Student: The target is bacterial UDP-N-acetylmuramoyl-L-alanyl-D-glutamate--2,6-diaminopimelate ligase.

Target sequence: MAGQLFTVVVDYAHTEDALVRLLTAAEALKVGRIITVFGCGGDRDRGKRPKMGAAAVRYSDVVILTSDNPRTEDPHAILDQVEGGVIEALQQRPHVQYRKIADRRQAIEEAVREACSTDMVLIAGKGHEDYQIVGTEKLHFDDREVARSAIQRLGIEI

Starting minibinder: MLFVEIKSKGYEASFRIYNKDGEELLNLSFIALSKEQAERAQKKFLKPEMKYLKKKYGEEFKFV

Structure prediction before any mutation:
């Protein structure tokens, strides 16, 4: 475990512009791959969904599309709309690895488990929120807690 | 005036930028395998984000 150098970044980037800024800064700083975990909220502007997907593919080496706050929408319908932008962008960048994982905890855990030395894992959209809105309920969910626990399960003390 | 709060504890570092009304404009966390790595990532991300916020809001920064 000594010598692994991946970094997990948690940020509130939930618009195309914010995501592009985060990814551009990460690309300037990376040594290894950029692994991006993100999603879009439900009951919100649907027009940004394909744009977010395309931006993720444009600036990442691995894209893991997941849920943010689905609210009253079907989480899979949201993912399908974002995925439209992903698939389109993959035509220009077919080497980018892509996965769709609706369960946000599972998505973060897989990203951390996949990360190698010098990779950067970016978890975008929720920032320091400590909930996920499903229907009308706020369920406890904190990106930082999930990432920390995933790192600990690798036998890496933090 | 925009306020910059920098924190580092254990293997986690973060920075937070907010305005005088307390509205949080940015809050990034960095979790790494060492304190130095987390702090290095924090430093490298802070400057571009401050440059963006200065362009967007035209305000000066104060580290707190």
């Amino acid at each position: 475990m000594a010598g692994q150098l991946f970094t997990v970044v948690v940020d509130y980037a939930h618009t195309e512009d914010a995501l592009v800024r985060l990814l551009t800064a990460a690309e300037a700083l990376k040594v290894g791959r950029i692994i991006t975990v993100f999603g879009c909220g439900g009951d919100r502007d649907r027009g940004k969904r394909p744009k977010m997907g395309a931006a993720a593919v444009r600036y990442s080496d691995v894209v893991i599309l997941t849920s943010d706050n689905p609210r009253t929408e079907d989480p899979h319908a949201i993912l399908d709309q974002v995925e439209g932008g992903v698939i389109e962008a993959l035509q220009q960048r077919p080497h980018v690895q892509y996965r769709k994982i609706a369960d946000r905890r599972q998505a973060i855990e897989e990203a951390v488990r996949e990360a190698c030395s010098t990779d950067m894992v970016l978890i975008a959209g929720k920032g320091h929120e400590d909930y996920q809105i499903v229907g009308t309920e706020k369920l406890h969910f904190d990106d930082r807690e999930v990432a920390r626990s995933a790192i600990q399960r690798l036998g890496i003390e933090i | 005036m925009l306020f910059v709060e920098i924190k580092s504890k254990g293997y986690e570092a973060s920075f937070r930028i907010y305005n005088k009304d307390g509205e949080e404009l940015l809050n990034l966390s960095f979790i790494a395998l060492s304190k130095e790595q987390a702090e290095r990532a924090q430093k490298k991300f802070l400057k571009p984000e401050m440059k963006y916020l200065k362009k967007k809001y035209g305000e000066e920064f104060k580290f707190v």

All structures and effects on binding here are computed, not measured.

What does Phe30→Tyr + Leu33→Asn do to the binder?

Tutor: Predicted binding is essentially unchanged, so the starting design remains the parent. Tyr30 keeps the strand contact with target Val9 and adds Thr7. In the following loop, polar Asn33 stays against target Gln4 and Leu5 but gives up hydrophobic Phe6 and Ile156. Gains and losses may cancel.

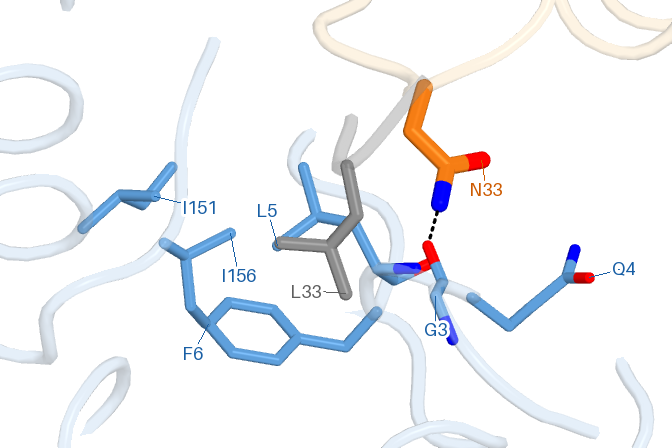
Leu33→Asn near target Gln4, Leu5, Phe6 and Ile156, with the old side chain gray, the new one orange and target residues blue. Each close-up shows one of several predicted models, with close polar atoms joined by dashes; the text counts only contacts that most of the models share.

Student: And Leu28→Gln?

Tutor: Predicted affinity is much higher, and this mutant becomes the parent. Leu28, on the binder's third strand, lay against the target's charged Asp11. Glutamine keeps that contact and adds a hydrogen bond, probably giving the carboxylate a polar partner that leucine cannot supply.

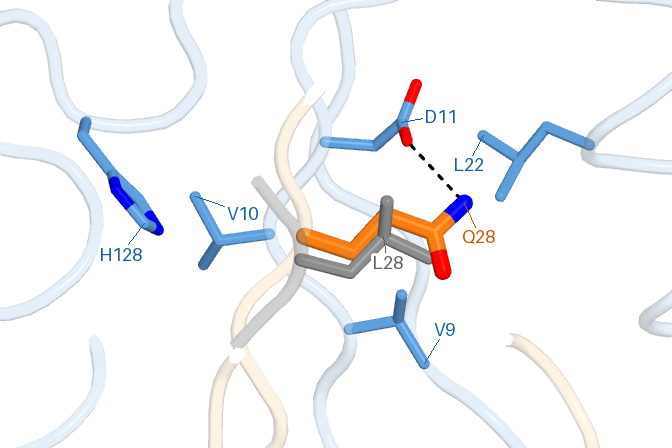
Leu28→Gln beside target Val10 and Asp11.

Student: What about Ala32→Phe + Ala41→Asp + Glu49→Phe?

Tutor: That is predicted to be very damaging. The binder shifts position, and Phe49, in its helix, trades a salt bridge with target Arg21 for contact with Leu22 and Ala25. Loop residue Phe32 meets target Thr7, which Ala41 only grazed, while Asp41 finds no stable partner. The lost charge pair may matter, but the blame cannot be divided.

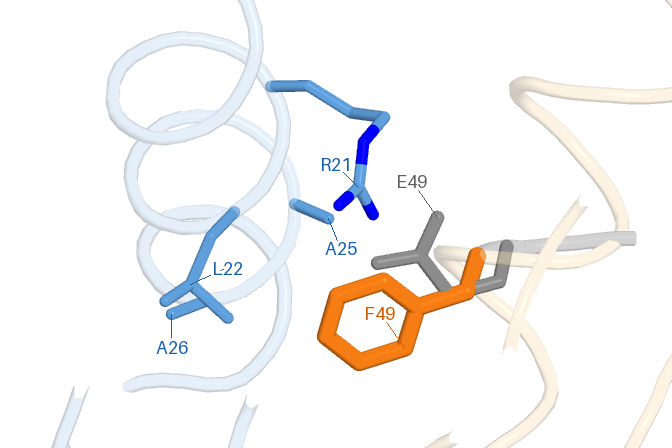
Glu49→Phe near target Arg21, Leu22 and Ala25, with the old binder overlaid on the new pose.

Student: How does Asn27→Gln fare?

Tutor: It scores below the parent. Both amides hydrogen-bond to the backbone of target His128, and the longer glutamine also reaches Tyr12. Elsewhere, binder Tyr11 loses target Ile158 and binder Phe45 loses target Leu22. The local contacts do not explain the decline.

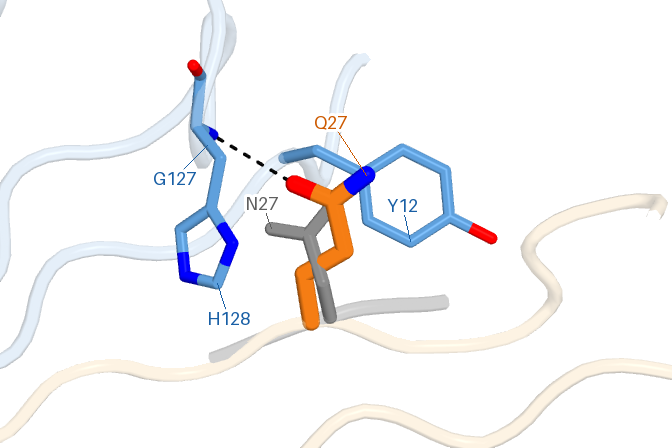
Asn27→Gln beside target Tyr12 and His128.

Student: Suppose we take Asn27→Gln + Leu33→Phe.

Tutor: The pair is predicted to be tolerated, with no real gain, so the parent stays. Leu33 touched target Leu5 and Ile156, whereas the larger ring reaches Gln4, Phe6, Ile151 and Leu154. Gln27 now also bonds to the target's His128 side chain. Since Gln27 alone scores lower, Phe33 appears to compensate, perhaps by covering that hydrophobic patch.

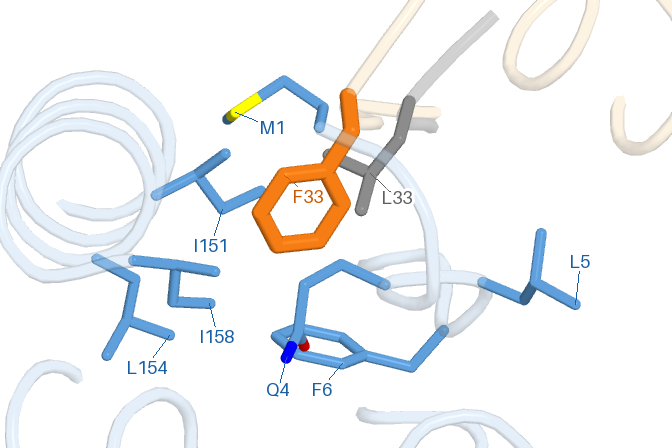
Leu33→Phe among target Gln4, Phe6, Ile151 and Leu154.

Student: What happens with Ser29→Glu + Phe45→Gln?

Tutor: Predicted binding is sharply reduced. From the binder's helix, Phe45 covered target Val9, Leu22, Ala25, Ala26, Leu29 and Met120, and glutamine retains only Ala25 and Leu29. Glu29 keeps the backbone pairing with target Val10 but loses serine's hydrogen bond to His128. Vacating the hydrophobic pocket is a likely cost, though neither substitution is tested alone.

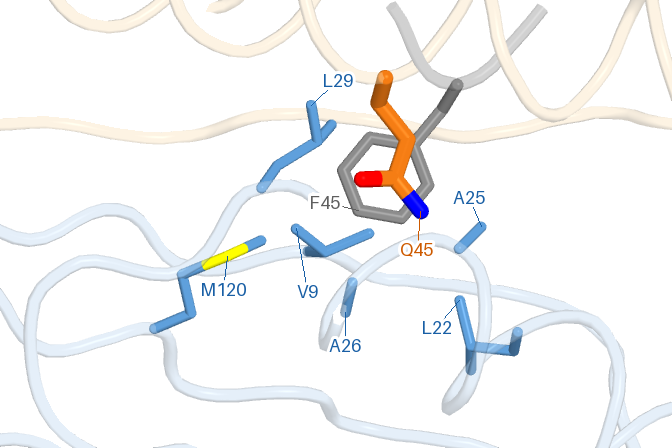
Phe45→Gln facing target Val9, Leu22, Ala25, Ala26, Leu29 and Met120.

Student: And Gln28→Val + Ser29→Lys + Ala41→Thr?

Tutor: These are expected to hurt. Val28 cannot hydrogen-bond to target Asp11. Lys29 loses the bond to target His128 and brings positive charge near Arg148. Either could outweigh the closer contact Thr41 makes with target Thr7.

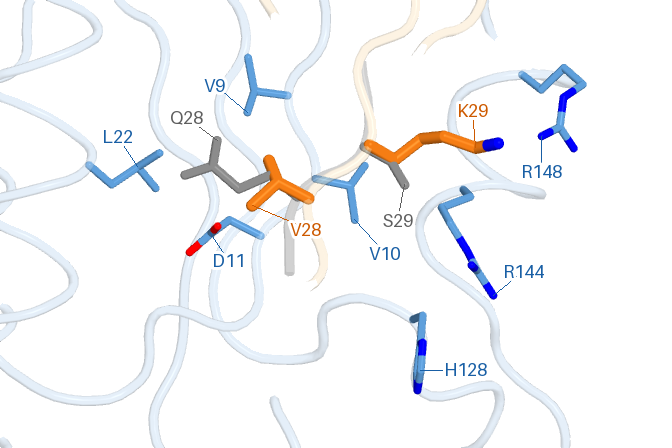
Ser29→Lys and Gln28→Val near target Asp11, His128, Arg144 and Arg148.

Student: What do the helix substitutions Gln37→Met + Lys44→Leu do?

Tutor: The mutant scores level with the parent and is not carried forward. Met37 gives up hydrogen bonds to target Thr7 and the Leu5 backbone, while Leu44 rests on target Leu29 as lysine did. Those bonds seem dispensable, unless leucine offsets their loss.

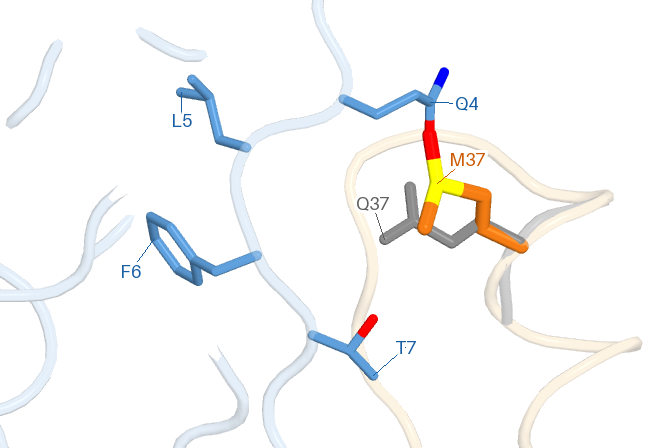
Gln37→Met near target Leu5 and Thr7.

Student: How about Leu33→Phe + Pro48→Glu?

Tutor: Predicted binding is improved, giving a new parent with both substitutions. Phe33 again exchanges target Leu5 and Ile156 for Gln4, Phe6, Ile151 and Leu154. Pro48 only brushed target Ala25, whereas Glu48 lies along Ala25 and Leu29, presumably using its methylene groups. Removing proline may also steady the binder's helix. Both could contribute.

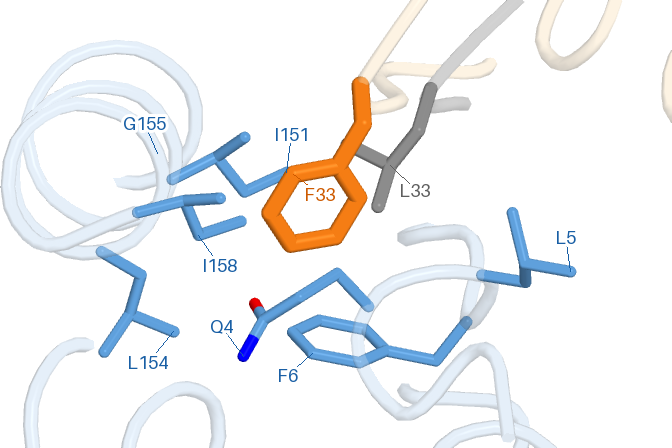
Leu33→Phe beside target Phe6, Ile151 and Leu154.

Student: What of Ile31→Val + Lys44→Glu + Glu49→Tyr?

Tutor: Predicted affinity is lower. Val31 preserves the backbone pairing with target Val8 and the contacts with Arg144, Arg148 and Ile151, and Glu44 still meets target Leu29. The clearest change is Tyr49, which touches target Arg21 and Ala25 and bonds to the Leu22 backbone but forfeits the salt bridge. That makes it a suspect, without isolating it.

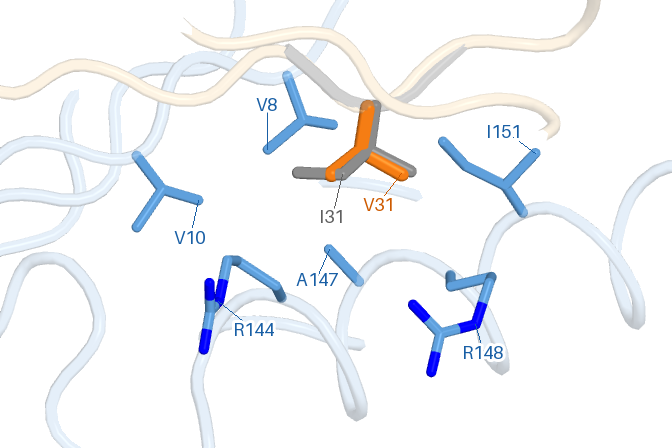
Ile31→Val near target Val8, Arg144, Arg148 and Ile151.

Student: And Ser29→Met + Ile31→Ala + Gln37→Tyr?

Tutor: This mutant scores far below the parent. Ala31 still pairs with the backbone of target Val8 but is too short to reach Arg144, Arg148 or Ile151. Met29 gains side-chain contact with target Val10 while losing the His128 bond, and Tyr37 drops the bonds to target Leu5, Phe6 and Thr7. The gap at position 31 is a plausible cause, suggesting that strand pairing needs side-chain support.

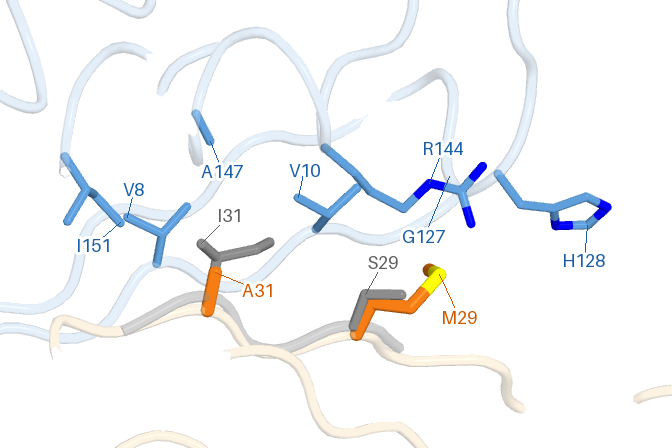
Ser29→Met and Ile31→Ala near target Val8, Val10, Arg144 and Ile151.

Student: What comes of Asn27→Gln + Ser29→Phe + Gln37→Ser?

Tutor: The combination is predicted to be advantageous, and all three pass into the new parent. Phe29 keeps the backbone pairing and replaces serine's hydrogen bond with a ring spanning target Val10, His128 and Arg144. Gln27 maintains a bond to target His128, while Ser37 loses glutamine's bonds and only skims target Leu5 and Thr7. The ring's broad coverage is the likeliest benefit, but no mutant isolates it.

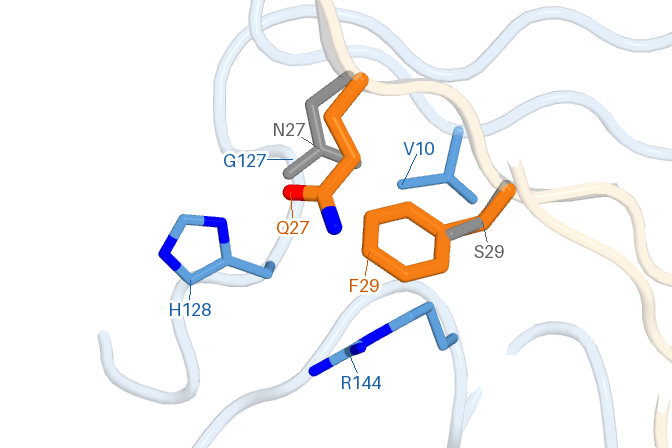
Ser29→Phe and Asn27→Gln beside target Val10, His128 and Arg144.

Student: What does Ala41→Val do?

Tutor: It is expected to hurt. Either side chain touches target Thr7, but with valine, binder Phe30 and Ala32 lose that same residue, and Phe33 trades target Leu154 for Ile158. The branched side chain may crowd a snug spot.

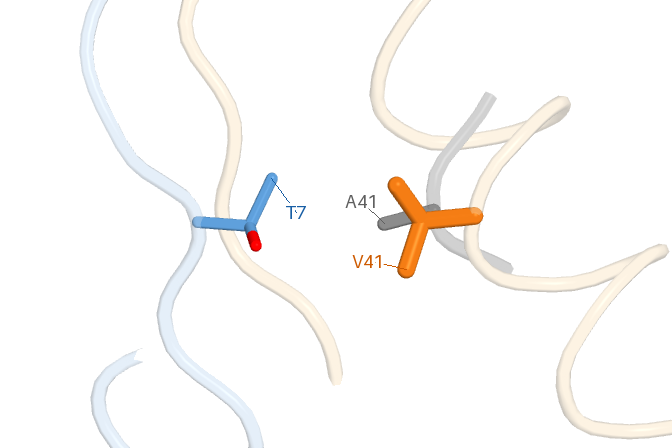
Ala41→Val against target Thr7.

Student: And Phe30→Tyr + Glu49→Tyr?

Tutor: Predicted binding is reduced. Tyr30 keeps target Val9 but loses Thr7. Tyr49 again exchanges the salt bridge with target Arg21 for contact with Arg21 and Ala25 and a bond to the Leu22 backbone. Tyr30 appeared earlier in a neutral pair, so suspicion leans toward position 49.

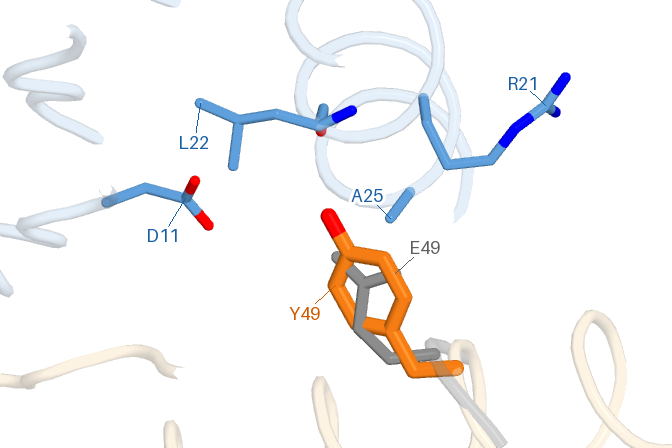
Glu49→Tyr near target Arg21, Leu22 and Ala25.

Student: How does Phe29→Trp + Phe33→Met + Glu49→Ile compare?

Tutor: Predicted affinity is far lower. Trp29 reaches target Ala147 but leaves His128. Met33 touches target Leu5, abandoning Phe6, Ile151, Leu154 and Gly155. Ile49 has no salt bridge and scarcely reaches target Arg21. With several regions disturbed, no single substitution can be blamed.

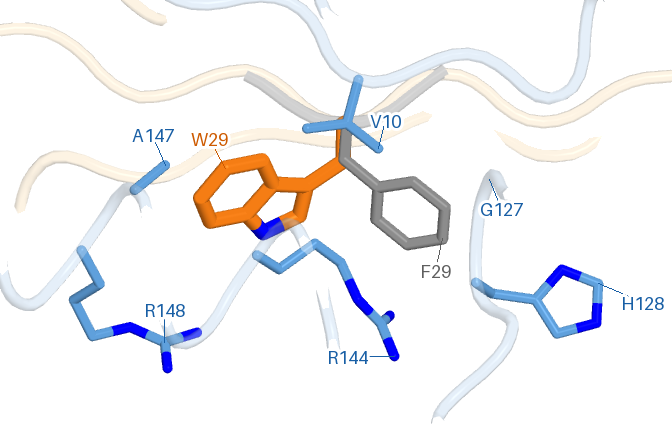
Phe29→Trp near target Val10, His128, Arg144 and Ala147.

Student: What about Lys44→Asp?

Tutor: Predicted binding is about the same, and the parent keeps lysine. Aspartate touches target Leu29 just as lysine does. That neighbor is uncharged, which may be why reversing the charge matters so little.

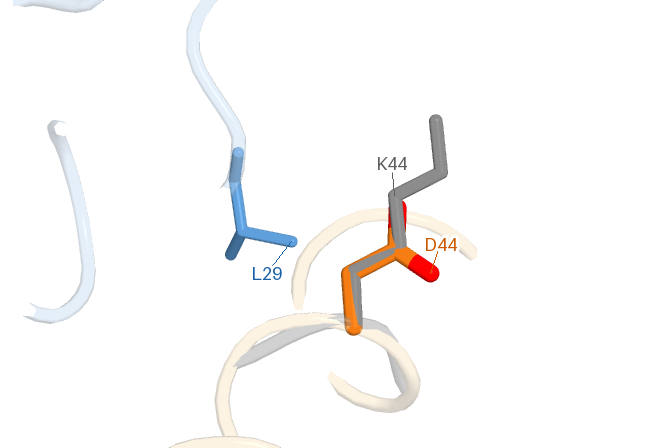
Lys44→Asp beside target Leu29.

Student: And Glu48→Asp?

Tutor: It scores below the parent. Glu48 lay along target Ala25, Ala28 and Leu29. The shorter aspartate leaves them to form a salt bridge with target Arg21, while binder Leu26 and Glu49 lose their packing against that arginine. The new charge pair apparently does not repay those losses.

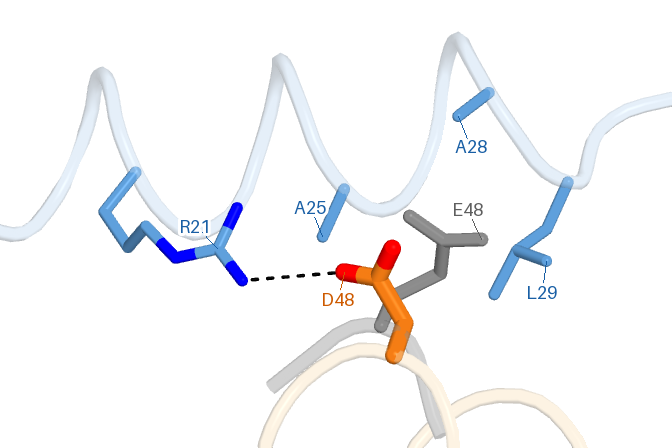
Glu48→Asp near target Arg21, Ala25, Ala28 and Leu29.

Student: Which design comes out best overall?

Tutor: The one carrying Asn27→Gln + Leu28→Gln + Ser29→Phe + Leu33→Phe + Gln37→Ser + Pro48→Glu. It scores far above the start, and its interface is predicted with confidence.

Its sequence: MLFVEIKSKGYEASFRIYNKDGEELLQQFFIAFSKESAERAQKKFLKEEMKYLKKKYGEEFKFV

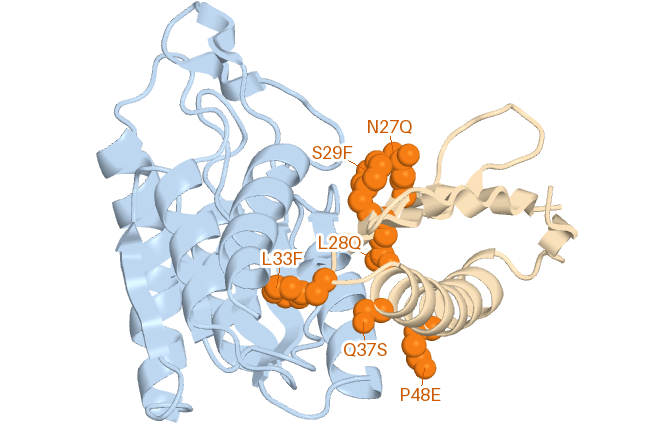
The final complex, with the target pale blue, the binder pale orange and side chains that differ from the start as orange spheres.

Student: So what does this target want from a binder?

Tutor: The predictions favor a strand that pairs through binder positions 29 and 31 with the backbone of target Val10 and Val8. Along it, the clearest gain is Gln28, a hydrogen-bonding partner for target Asp11. The best design also supplies hydrophobic bulk: Phe29 across target Val10, His128 and Arg144, Ile31 against Arg144, Arg148 and Ile151, and Phe33 by Phe6, Ile151 and Leu154.

On the binder's helix, they favor small Ala41 by target Thr7, Phe45 in the pocket around target Val9, Ala26 and Met120, Glu48 long enough to lie along the target helix, and Glu49 paired with target Arg21. Positions 37 and 44 look more forgiving.

They disfavor valine at 41 and aspartate at 48. On weaker evidence, from combined substitutions, avoid a nonpolar residue at 28, a charge at 29, alanine at 31, a polar residue at 45 and losing the acid at 49.